# Shaping a minibinder for a Penicillium HMG box protein

This site on an HMG box domain-containing protein from Penicillium mixes aromatic rings with acidic side chains and exposed loop backbone. A binder must cover the greasy surfaces without leaving nearby polar groups cut off from water and unpaired.

Target sequence: MLSNYKSIDTFLSNHYTFKRGLPWGFAIYRCSYKDDSAWNRLLQHLEERIKTDLEYNKRMDLLPHHQFVINDDVNKFNGATSHDIRDHFNTWVKDQLPQVVASPDVLEHLQSSNRGLAPEYYLGARWNFCLFVDDFCLDALEHIDSINGPVVKILSKQWGNLSPEERKYQIHPDWHDGETDDELEMVGWMYIPTCECVWWYDLLEDQTAHWDGFYLRPPQLFDGCNIVDVGKDLARIRYQS

Starting minibinder, 77 residues: DYIEETVESLLEQAKDLTPNKVKKLSYFQLAKAAQYSPEEAEELADDFVDILRELYEETGNEDYLDVIESVVEEMSR

The two are predicted to dock like this:
Amino acid sequence: MLSNYKSIDTFLSNHYTFKRGLPWGFAIYRCSYKDDSAWNRLLQHLEERIKTDLEYNKRMDLLPHHQFVINDDVNKFNGATSHDIRDHFNTWVKDQLPQVVASPDVLEHLQSSNRGLAPEYYLGARWNFCLFVDDFCLDALEHIDSINGPVVKILSKQWGNLSPEERKYQIHPDWHDGETDDELEMVGWMYIPTCECVWWYDLLEDQTAHWDGFYLRPPQLFDGCNIVDVGKDLARIRYQS
Amino acid sequence: DYIEETVESLLEQAKDLTPNKVKKLSYFQLAKAAQYSPEEAEELADDFVDILRELYEETGNEDYLDVIESVVEEMSR
């Protein structure tokens, strides 16, 4: 009676909405370009964590169908903010939908029936959420204590049509891209442990709205049974440059 | 014991968290427990309600009553 990533199963079998053979997995954006080896080690780490998670949950059958969409372009993404990544991800999803849905009739239905929501809103995690990796994520992997594992940043696309004024956070000089210990604002992204990527994918595949229920304002995150703060010292070091 | 460890963890962390964060932590732990055992998730939820009631009695903060209601509604799905 295992939770067993049932929402991923539903996606993989949905040949009425999607073309056959589509992979599951997040798009991921490289935002740090100081160290190619550190980036490659993070990607390898994510792959190994996904494999370990699927093995633990007796779902190794899902692994051959997993594929990240890697976005690695220094001219586009070096030092990109969550807003920059969200803008690119919105465009990418819009361009992908005609290619991934089962037929033009499906696309037309999605475009006409969502009552102001994006056509992809109910289509699952791959189309509504992505990962992004900045200097802090790479530094965390390279300097972590044994207990608090490395992190990636996960981003909600739905937060995306804000005016420039609405995109401004109250930014403390020592914080980055809306990080604070103040829970009063949602900033459209958060940290997750690298070992929880499959769990978050299946959760958000089940319902896009789970984002609001499980959201923690960065730099806090859920780590096992706890709420933890990812590396106040690492964030301070990064800010000092 | 997993249940006892999870209950002790919530109680310890709740001392320093806002009621909204206690709610979110409760949801996260219940979702994890339900992944493997709906029966353990229900037992855990009962223990969480007891903790939340105690927090309300100790602090007078009525937000904990709202958290209890949210936990009960989530387990009813």
């Amino acid at each position: 009676m295992l939770s067993n990533y049932k929402s991923i199963d539903t996606f993989l079998s949905n040949h009425y909405t999607f073309k056959r053979g589509l992979p599951w997995g997040f798009a991921i954006y490289r935002c740090s370009y100081k160290d190619d080896s550190a980036w490659n080690r993070l990607l390898q780490h994510l792959e190994e964590r996904i494999k370990t998670d699927l093995e633990y949950n007796k779902r190794m059958d899902l692994l051959p169908h997993h594929q990240f969409v890697i976005n690695d372009d220094v001219n586009k993404f070096n030092g990109a903010t969550s807003h920059d990544i969200r803008d690119h991800f919105n465009t990418w999803v819009k361009d992908q939908l005609p290619q991934v849905v089962a037929s033009p009739d499906v696309l037309e239905h999605l475009q006409s029936s969502n009552r102001g929501l994006a056509p992809e809103y109910y289509l699952g995690a791959r189309w509504n959420f992505c990962l992004f990796v900045d200097d802090f994520c790479l530094d965390a992997l390279e300097h972590i204590d044994s207990i608090n594992g490395p992190v990636v940043k996960i981003l909600s696309k739905q937060w995306g049509n804000l005016s420039p004024e609405e995109r401004k956070y109250q930014i403390h000089p020592d914080w980055h891209d809306g990080e604070t210990d103040d829970e009063l604002e949602m900033v459209g992204w958060m940290y997750i442990p690298t070992c929880e990527c499959v769990w978050w994918y299946d959760l958000l595949e089940d319902q896009t709205a789970h984002w609001d229920g499980f959201y923690l304002r960065p730099p806090q995150l859920f780590d096992g049974c706890n709420i933890v703060d990812v590396g106040k010292d690492l964030a301070r070091i990064r800010y000092q440059s | 014991d997993y249940i006892e460890e999870t209950v002790e963890s919530l109680l310890e962390q709740a001392k320093d968290l806002t009621p909204n964060k206690v709610k979110k932590l409760s949801y996260f732990q219940l979702a994890k427990a339900a992944q493997y055992s709906p029966e353990e998730a229900e037992e855990l939820a009962d223990d969480f309600v007891d903790i939340l009631r105690e927090l309300y009695e100790e602090t007078g903060n009525e937000d904990y009553l709202d958290v209890i209601e949210s936990v009960v509604e989530e387990m009813s799905r």

All structures and effects described here are computed predictions, judged at the interface, rather than measurements. Each mutant is compared with the parent sequence, meaning the best design so far.

## The aromatic patch and the acidic loop

Variant E74F shows a predicted gain in affinity. Glu74, on binder helix 4, has no steady partner, whereas phenylalanine rests against target Phe214, probably covering more of that ring. The mutation is carried forward.

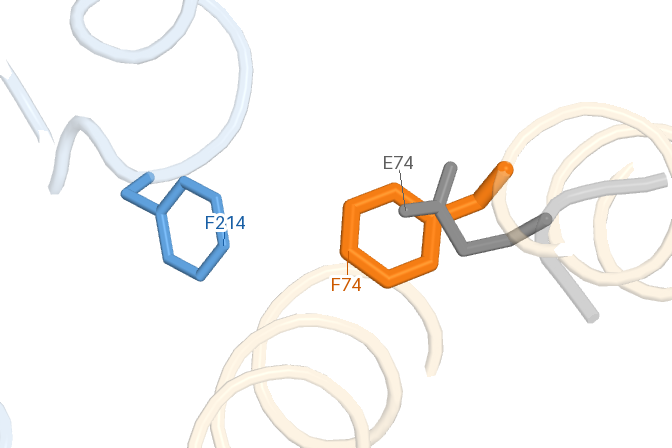
E74F beside target Phe214, with the old side chain gray, the new one orange and the target blue. Each close-up shows one of several predicted models, with close polar atoms joined by dashes; a bond that most other predictions lack is treated as absent in the text.

All told, the K21L variant is predicted to bind more strongly. Lys21, on binder helix 2, forms a salt bridge with target Glu183 and a hydrogen bond with Gln220. Leucine instead packs against both and against Ile227. Binder Lys24 also gains contact with target Gly213, and binder Phe28 with target Trp200, so better overall seating may outweigh the lost bonds. K21L joins the parent sequence.

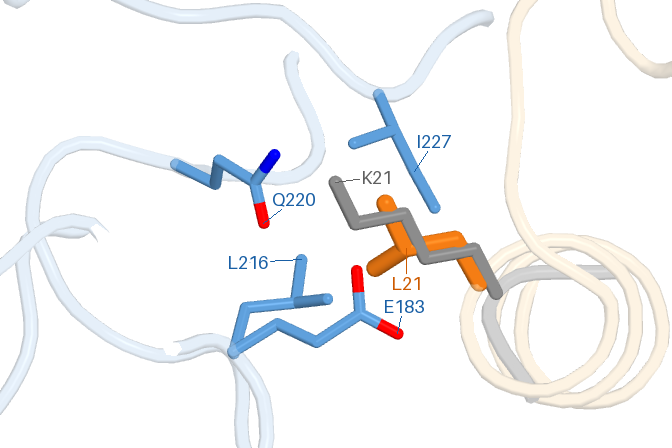
K21L with target Glu183, Leu216, Gln220 and Ile227.

## The target's N-terminus and binder helix 2

With Y2D+Q35V applied, predicted binding is reduced. Binder position 2 loses its contact with target Met1, and valine cannot make the hydrogen bonds that Gln35 offers target Ser3 and Trp199. Either loss could be responsible.

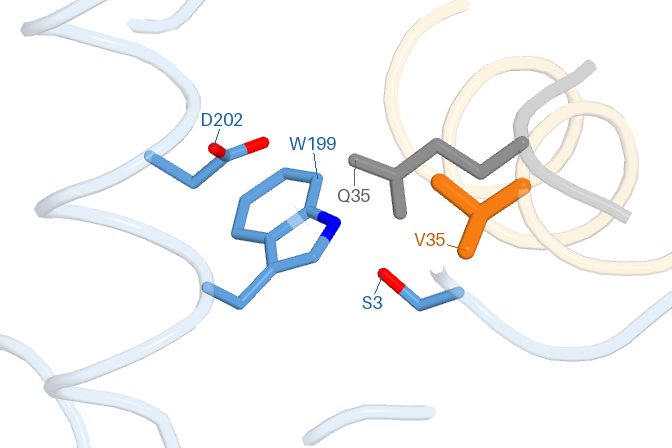
Q35V with target Ser3, Trp199 and Asp202.

Modelled affinity following N20F+K24Y decreases sharply, and no reliable bound arrangement emerges. In the parent, binder Asn20 touches target Leu184, while binder Lys24 donates hydrogen bonds to the target backbone at Asp212, Gly213 and Tyr215. Tyrosine probably cannot reproduce that network, though either new ring could be at fault.

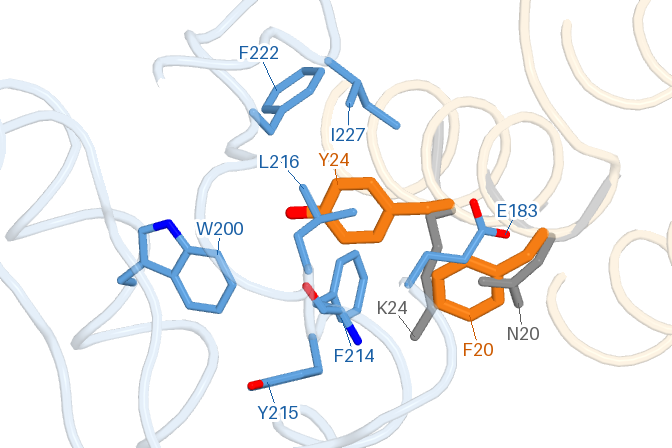
N20F+K24Y laid onto the parent's pose, near target Glu183, Phe214, Tyr215 and Phe222.

Grafting Y2F+L21T onto the parent sequence loosens its predicted grip. Binder Phe2 fails to keep the tyrosine's contact with target Met1. Binder Thr21 hydrogen-bonds to target Glu183 and still touches Ile227, but no longer meets Gln220. The new bond apparently does not repay these losses.

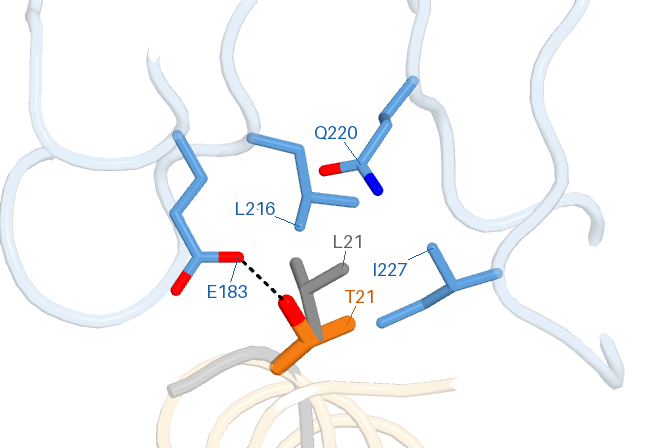
L21T with target Glu183, Leu216, Gln220 and Ile227.

## Binder helix 1 and the centre of the site

Variant S9L shows essentially no change in computed affinity. Binder Ser9 only grazes target Cys225 and Asn226, and leucine finds no lasting contact, so its added nonpolar surface seems to go unused. The parent keeps serine.

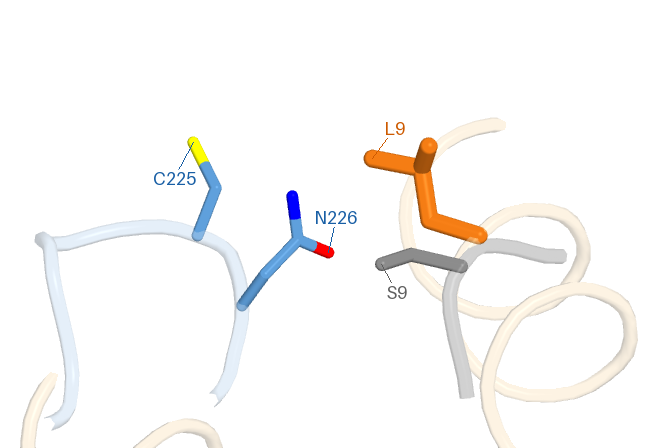
S9L with target Cys225 and Asn226.

Overall, the Q13R+F28E variant is predicted to bind far more weakly, and it cannot be placed with confidence. The parent's Gln13 hydrogen-bonds to target Asn226 and the Ile227 backbone, and its Phe28 sits among target Trp199, Trp200, Phe214, Leu216 and Phe222. Burying a carboxylate there is probably costly, although the arginine may also contribute.

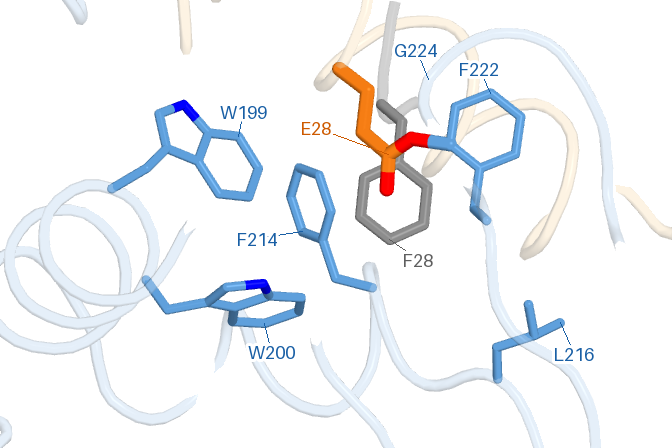
F28E amid target Trp199, Trp200, Phe214, Leu216 and Phe222.

With T18Y+L21V applied, binding is expected to be greatly reduced, and the binder's placement becomes uncertain. The parent's loop residue Thr18 hydrogen-bonds to target Glu183, which binder Leu21 also touches. Tyrosine may crowd this corner, or the shorter valine may underfill it.

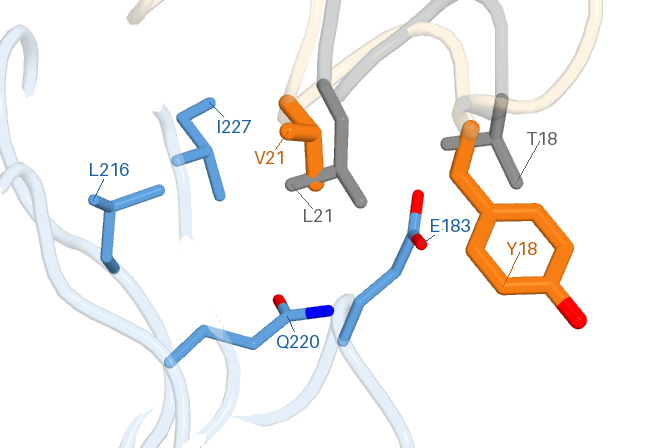
T18Y+L21V laid onto the parent's pose, with target Glu183, Leu216, Gln220 and Ile227.

Predicted affinity following F28W+F74W decreases. Binder Trp28 keeps its aromatic neighbours and bonds to the backbone of target Gly224, but loses Leu216. Binder Trp74 loses hold of target Phe214, and binder Gln35 trades its hydrogen bond to target Trp199 for simple packing. At least one of the larger rings seems to fit less well.

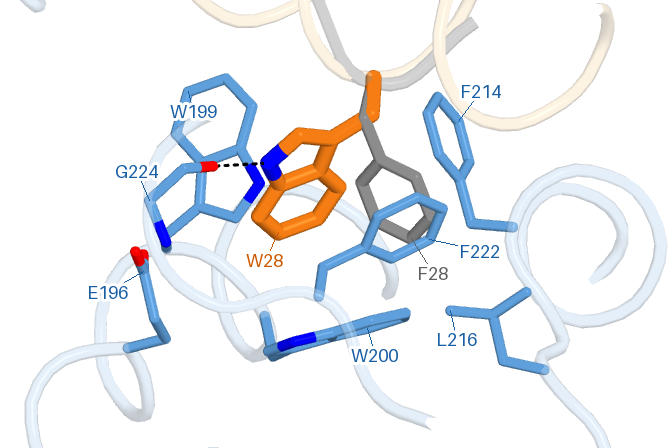
F28W with target Trp199, Trp200, Phe214, Leu216, Phe222 and Gly224.

Grafting A33R onto the parent sequence leaves its modelled grip about the same. Neither side chain at this helix 2 position steadily engages the target, and alanine stays.

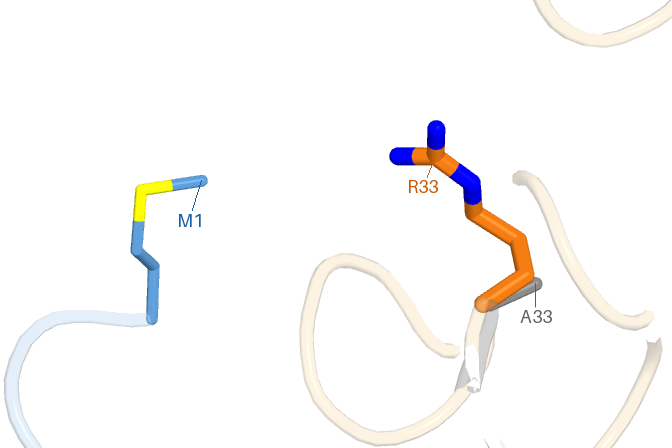
A33R with target Met1.

Variant Q13M shows a predicted loss in affinity. Methionine still lies against target Asn226, but lacks glutamine's hydrogen bonds to that residue and the Ile227 backbone. Because the two side chains are similar in size, this single mutation suggests that binder position 13 needs a polar group.

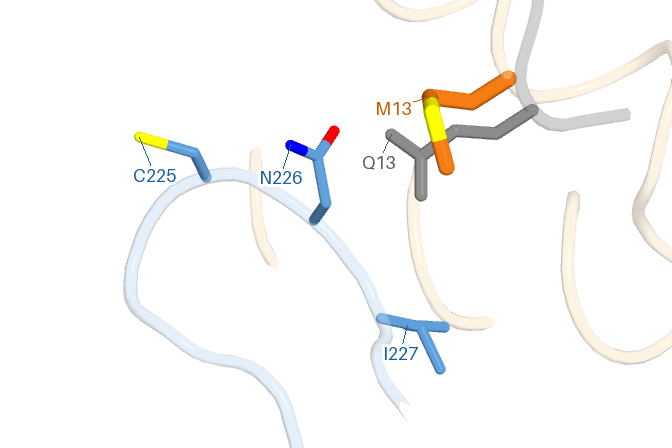
Q13M with target Cys225, Asn226 and Ile227.

All told, the Q13N+F28Y variant is predicted to bind more strongly. Binder Asn13 retains an amide, now bonded to the backbone of target Cys225. Binder Tyr28 hydrogen-bonds to target Glu196 and lies against Trp199, Phe222 and Gly224, giving up Trp200, Phe214 and Leu216. A hydroxyl-tipped ring plausibly suits an aromatic pocket with an acidic rim, but neither mutation can be credited alone. Both enter the parent sequence.

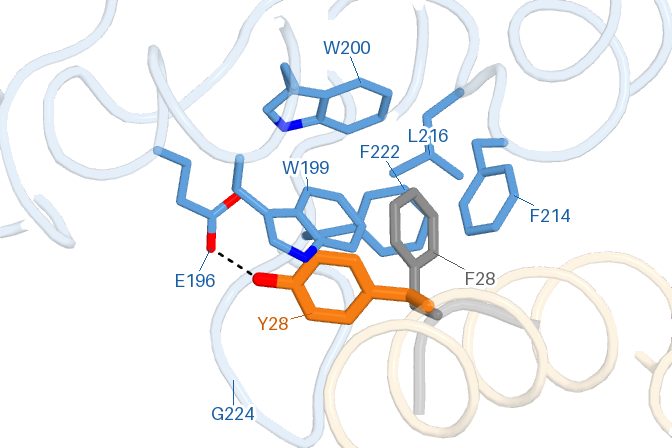
F28Y with target Glu196, Trp199, Phe214, Phe222 and Gly224.

## The target's loops and strands from Asp212 to Ile227

With L21Y+K24Y applied, predicted binding is greatly reduced, with no dependable model of the complex. Bulky rings replace both the leucine next to target Ile227 and the lysine that holds the target backbone. K24Y is shared with an earlier steep loss, which casts suspicion on it without isolating it.

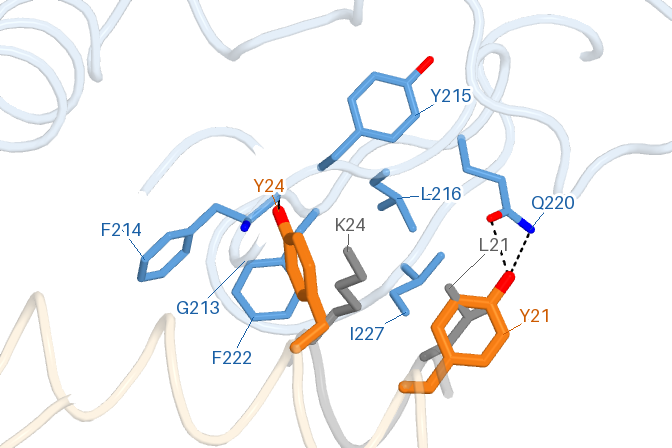
L21Y+K24Y with target Gly213, Tyr215, Gln220, Phe222 and Ile227.

Computed affinity following L21E is roughly maintained. Binder Glu21 brings a like charge near target Glu183, but hydrogen-bonds to Gln220 and still touches Ile227, effects that may cancel. The position evidently need not be hydrophobic, though the parent keeps leucine.

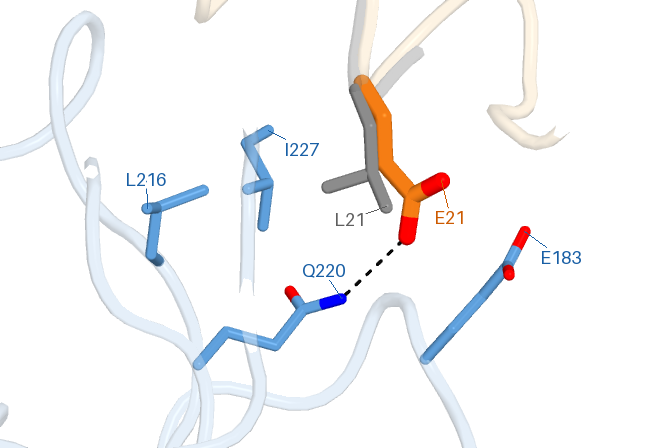
L21E with target Glu183, Leu216, Gln220 and Ile227.

Grafting L10V+R77Q onto the parent sequence improves its predicted grip. On binder helix 1, Leu10 only brushes target Cys225, whereas the smaller valine settles against it. The binder's terminal position 77 has no steady target contact before or after. The contacts point toward valine, but the mutations are not tested separately, and both are kept.

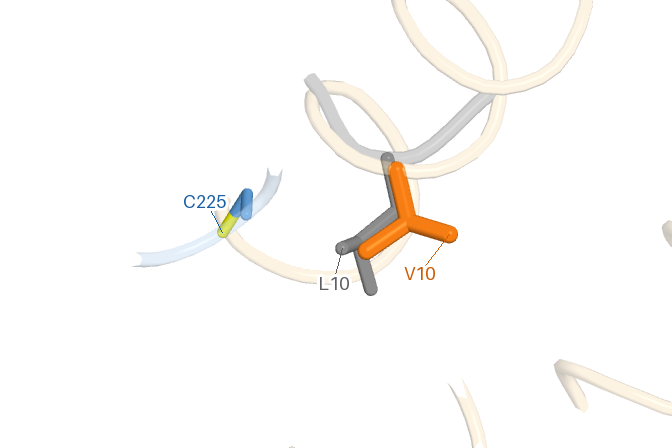
L10V with target Cys225.

Variant K24W shows a large loss in predicted affinity. Tryptophan touches target Gly213 and Phe222 but makes none of the lysine's backbone hydrogen bonds. Binder Thr18 and Asn20 also lose interactions with target Glu183, as does binder Thr6 with target Cys225. Lysine's flexible chain and ammonium tip suit a cluster of backbone carbonyls, and probably help seat the whole binder.

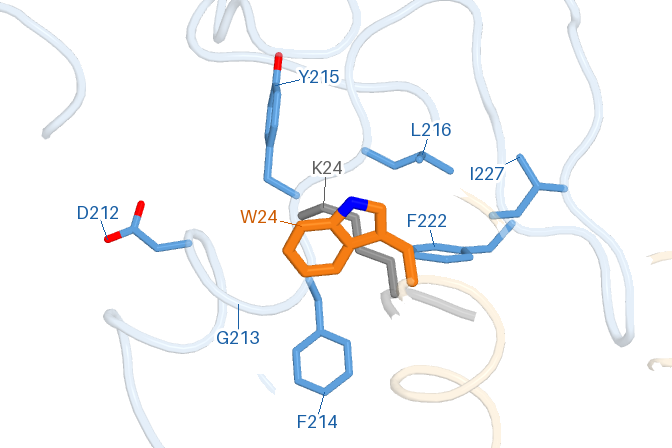
K24W with target Asp212, Gly213, Tyr215, Leu216 and Phe222.

## The middle and far end of binder helix 2

On balance, the Y36H variant is predicted to bind about as well as the parent. Binder Tyr36 leans on target Tyr56 and Asn57 and hydrogen-bonds to the latter, while histidine only skims them. The contacts do not explain why this costs so little. Tyrosine stays.

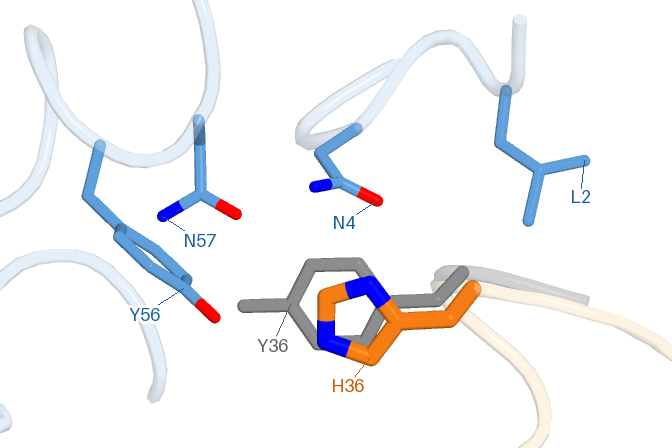
Y36H with target Leu2, Asn4, Tyr56 and Asn57.

With Y28L+K32Y applied, modelled binding is greatly reduced, and no trustworthy placement is found. The parent's Tyr28 and Lys32 both lie against target Trp199 and engage Glu196, through a hydrogen bond and a salt bridge respectively. Removing both may leave that carboxylate without a partner.

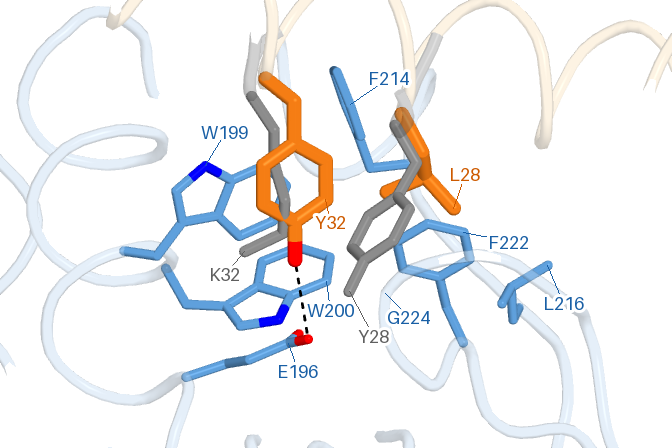
Y28L+K32Y with target Glu196, Trp199, Phe214 and Phe222.

## The whole interface

The best design carries L10V+Q13N+K21L+F28Y+E74F+R77Q and is predicted to bind far better than the starting minibinder.

Final sequence: DYIEETVESVLENAKDLTPNLVKKLSYYQLAKAAQYSPEEAEELADDFVDILRELYEETGNEDYLDVIESVVEFMSQ

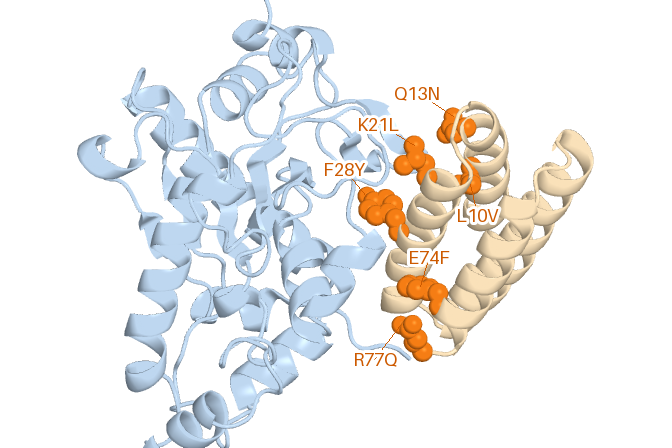
The final complex, with the target pale blue, the binder pale orange and the side chains that differ from the start as orange spheres.

The predictions favor an interface carried by binder helix 2. They prefer lysine at position 24 to bond to the target backbone, and a phenylalanine-sized ring at 28, with tyrosine in the best design joining binder Lys32 at target Glu196 and Trp199. At binder position 21, leucine outperforms lysine, and glutamate does about as well as leucine. Around this core, the favored binder has an amide at 13, threonine at 18 beside target Glu183, valine at 10 against target Cys225, and phenylalanine at 74 against target Phe214.

The predictions disfavor aromatic residues at binder position 24 and a nonpolar replacement at 13. Paired mutations that remove the ring at 28, or enlarge the rings at 28 and 74, also fare worse, and larger side chains that find no partner, as at 9 and 33, bring no expected benefit.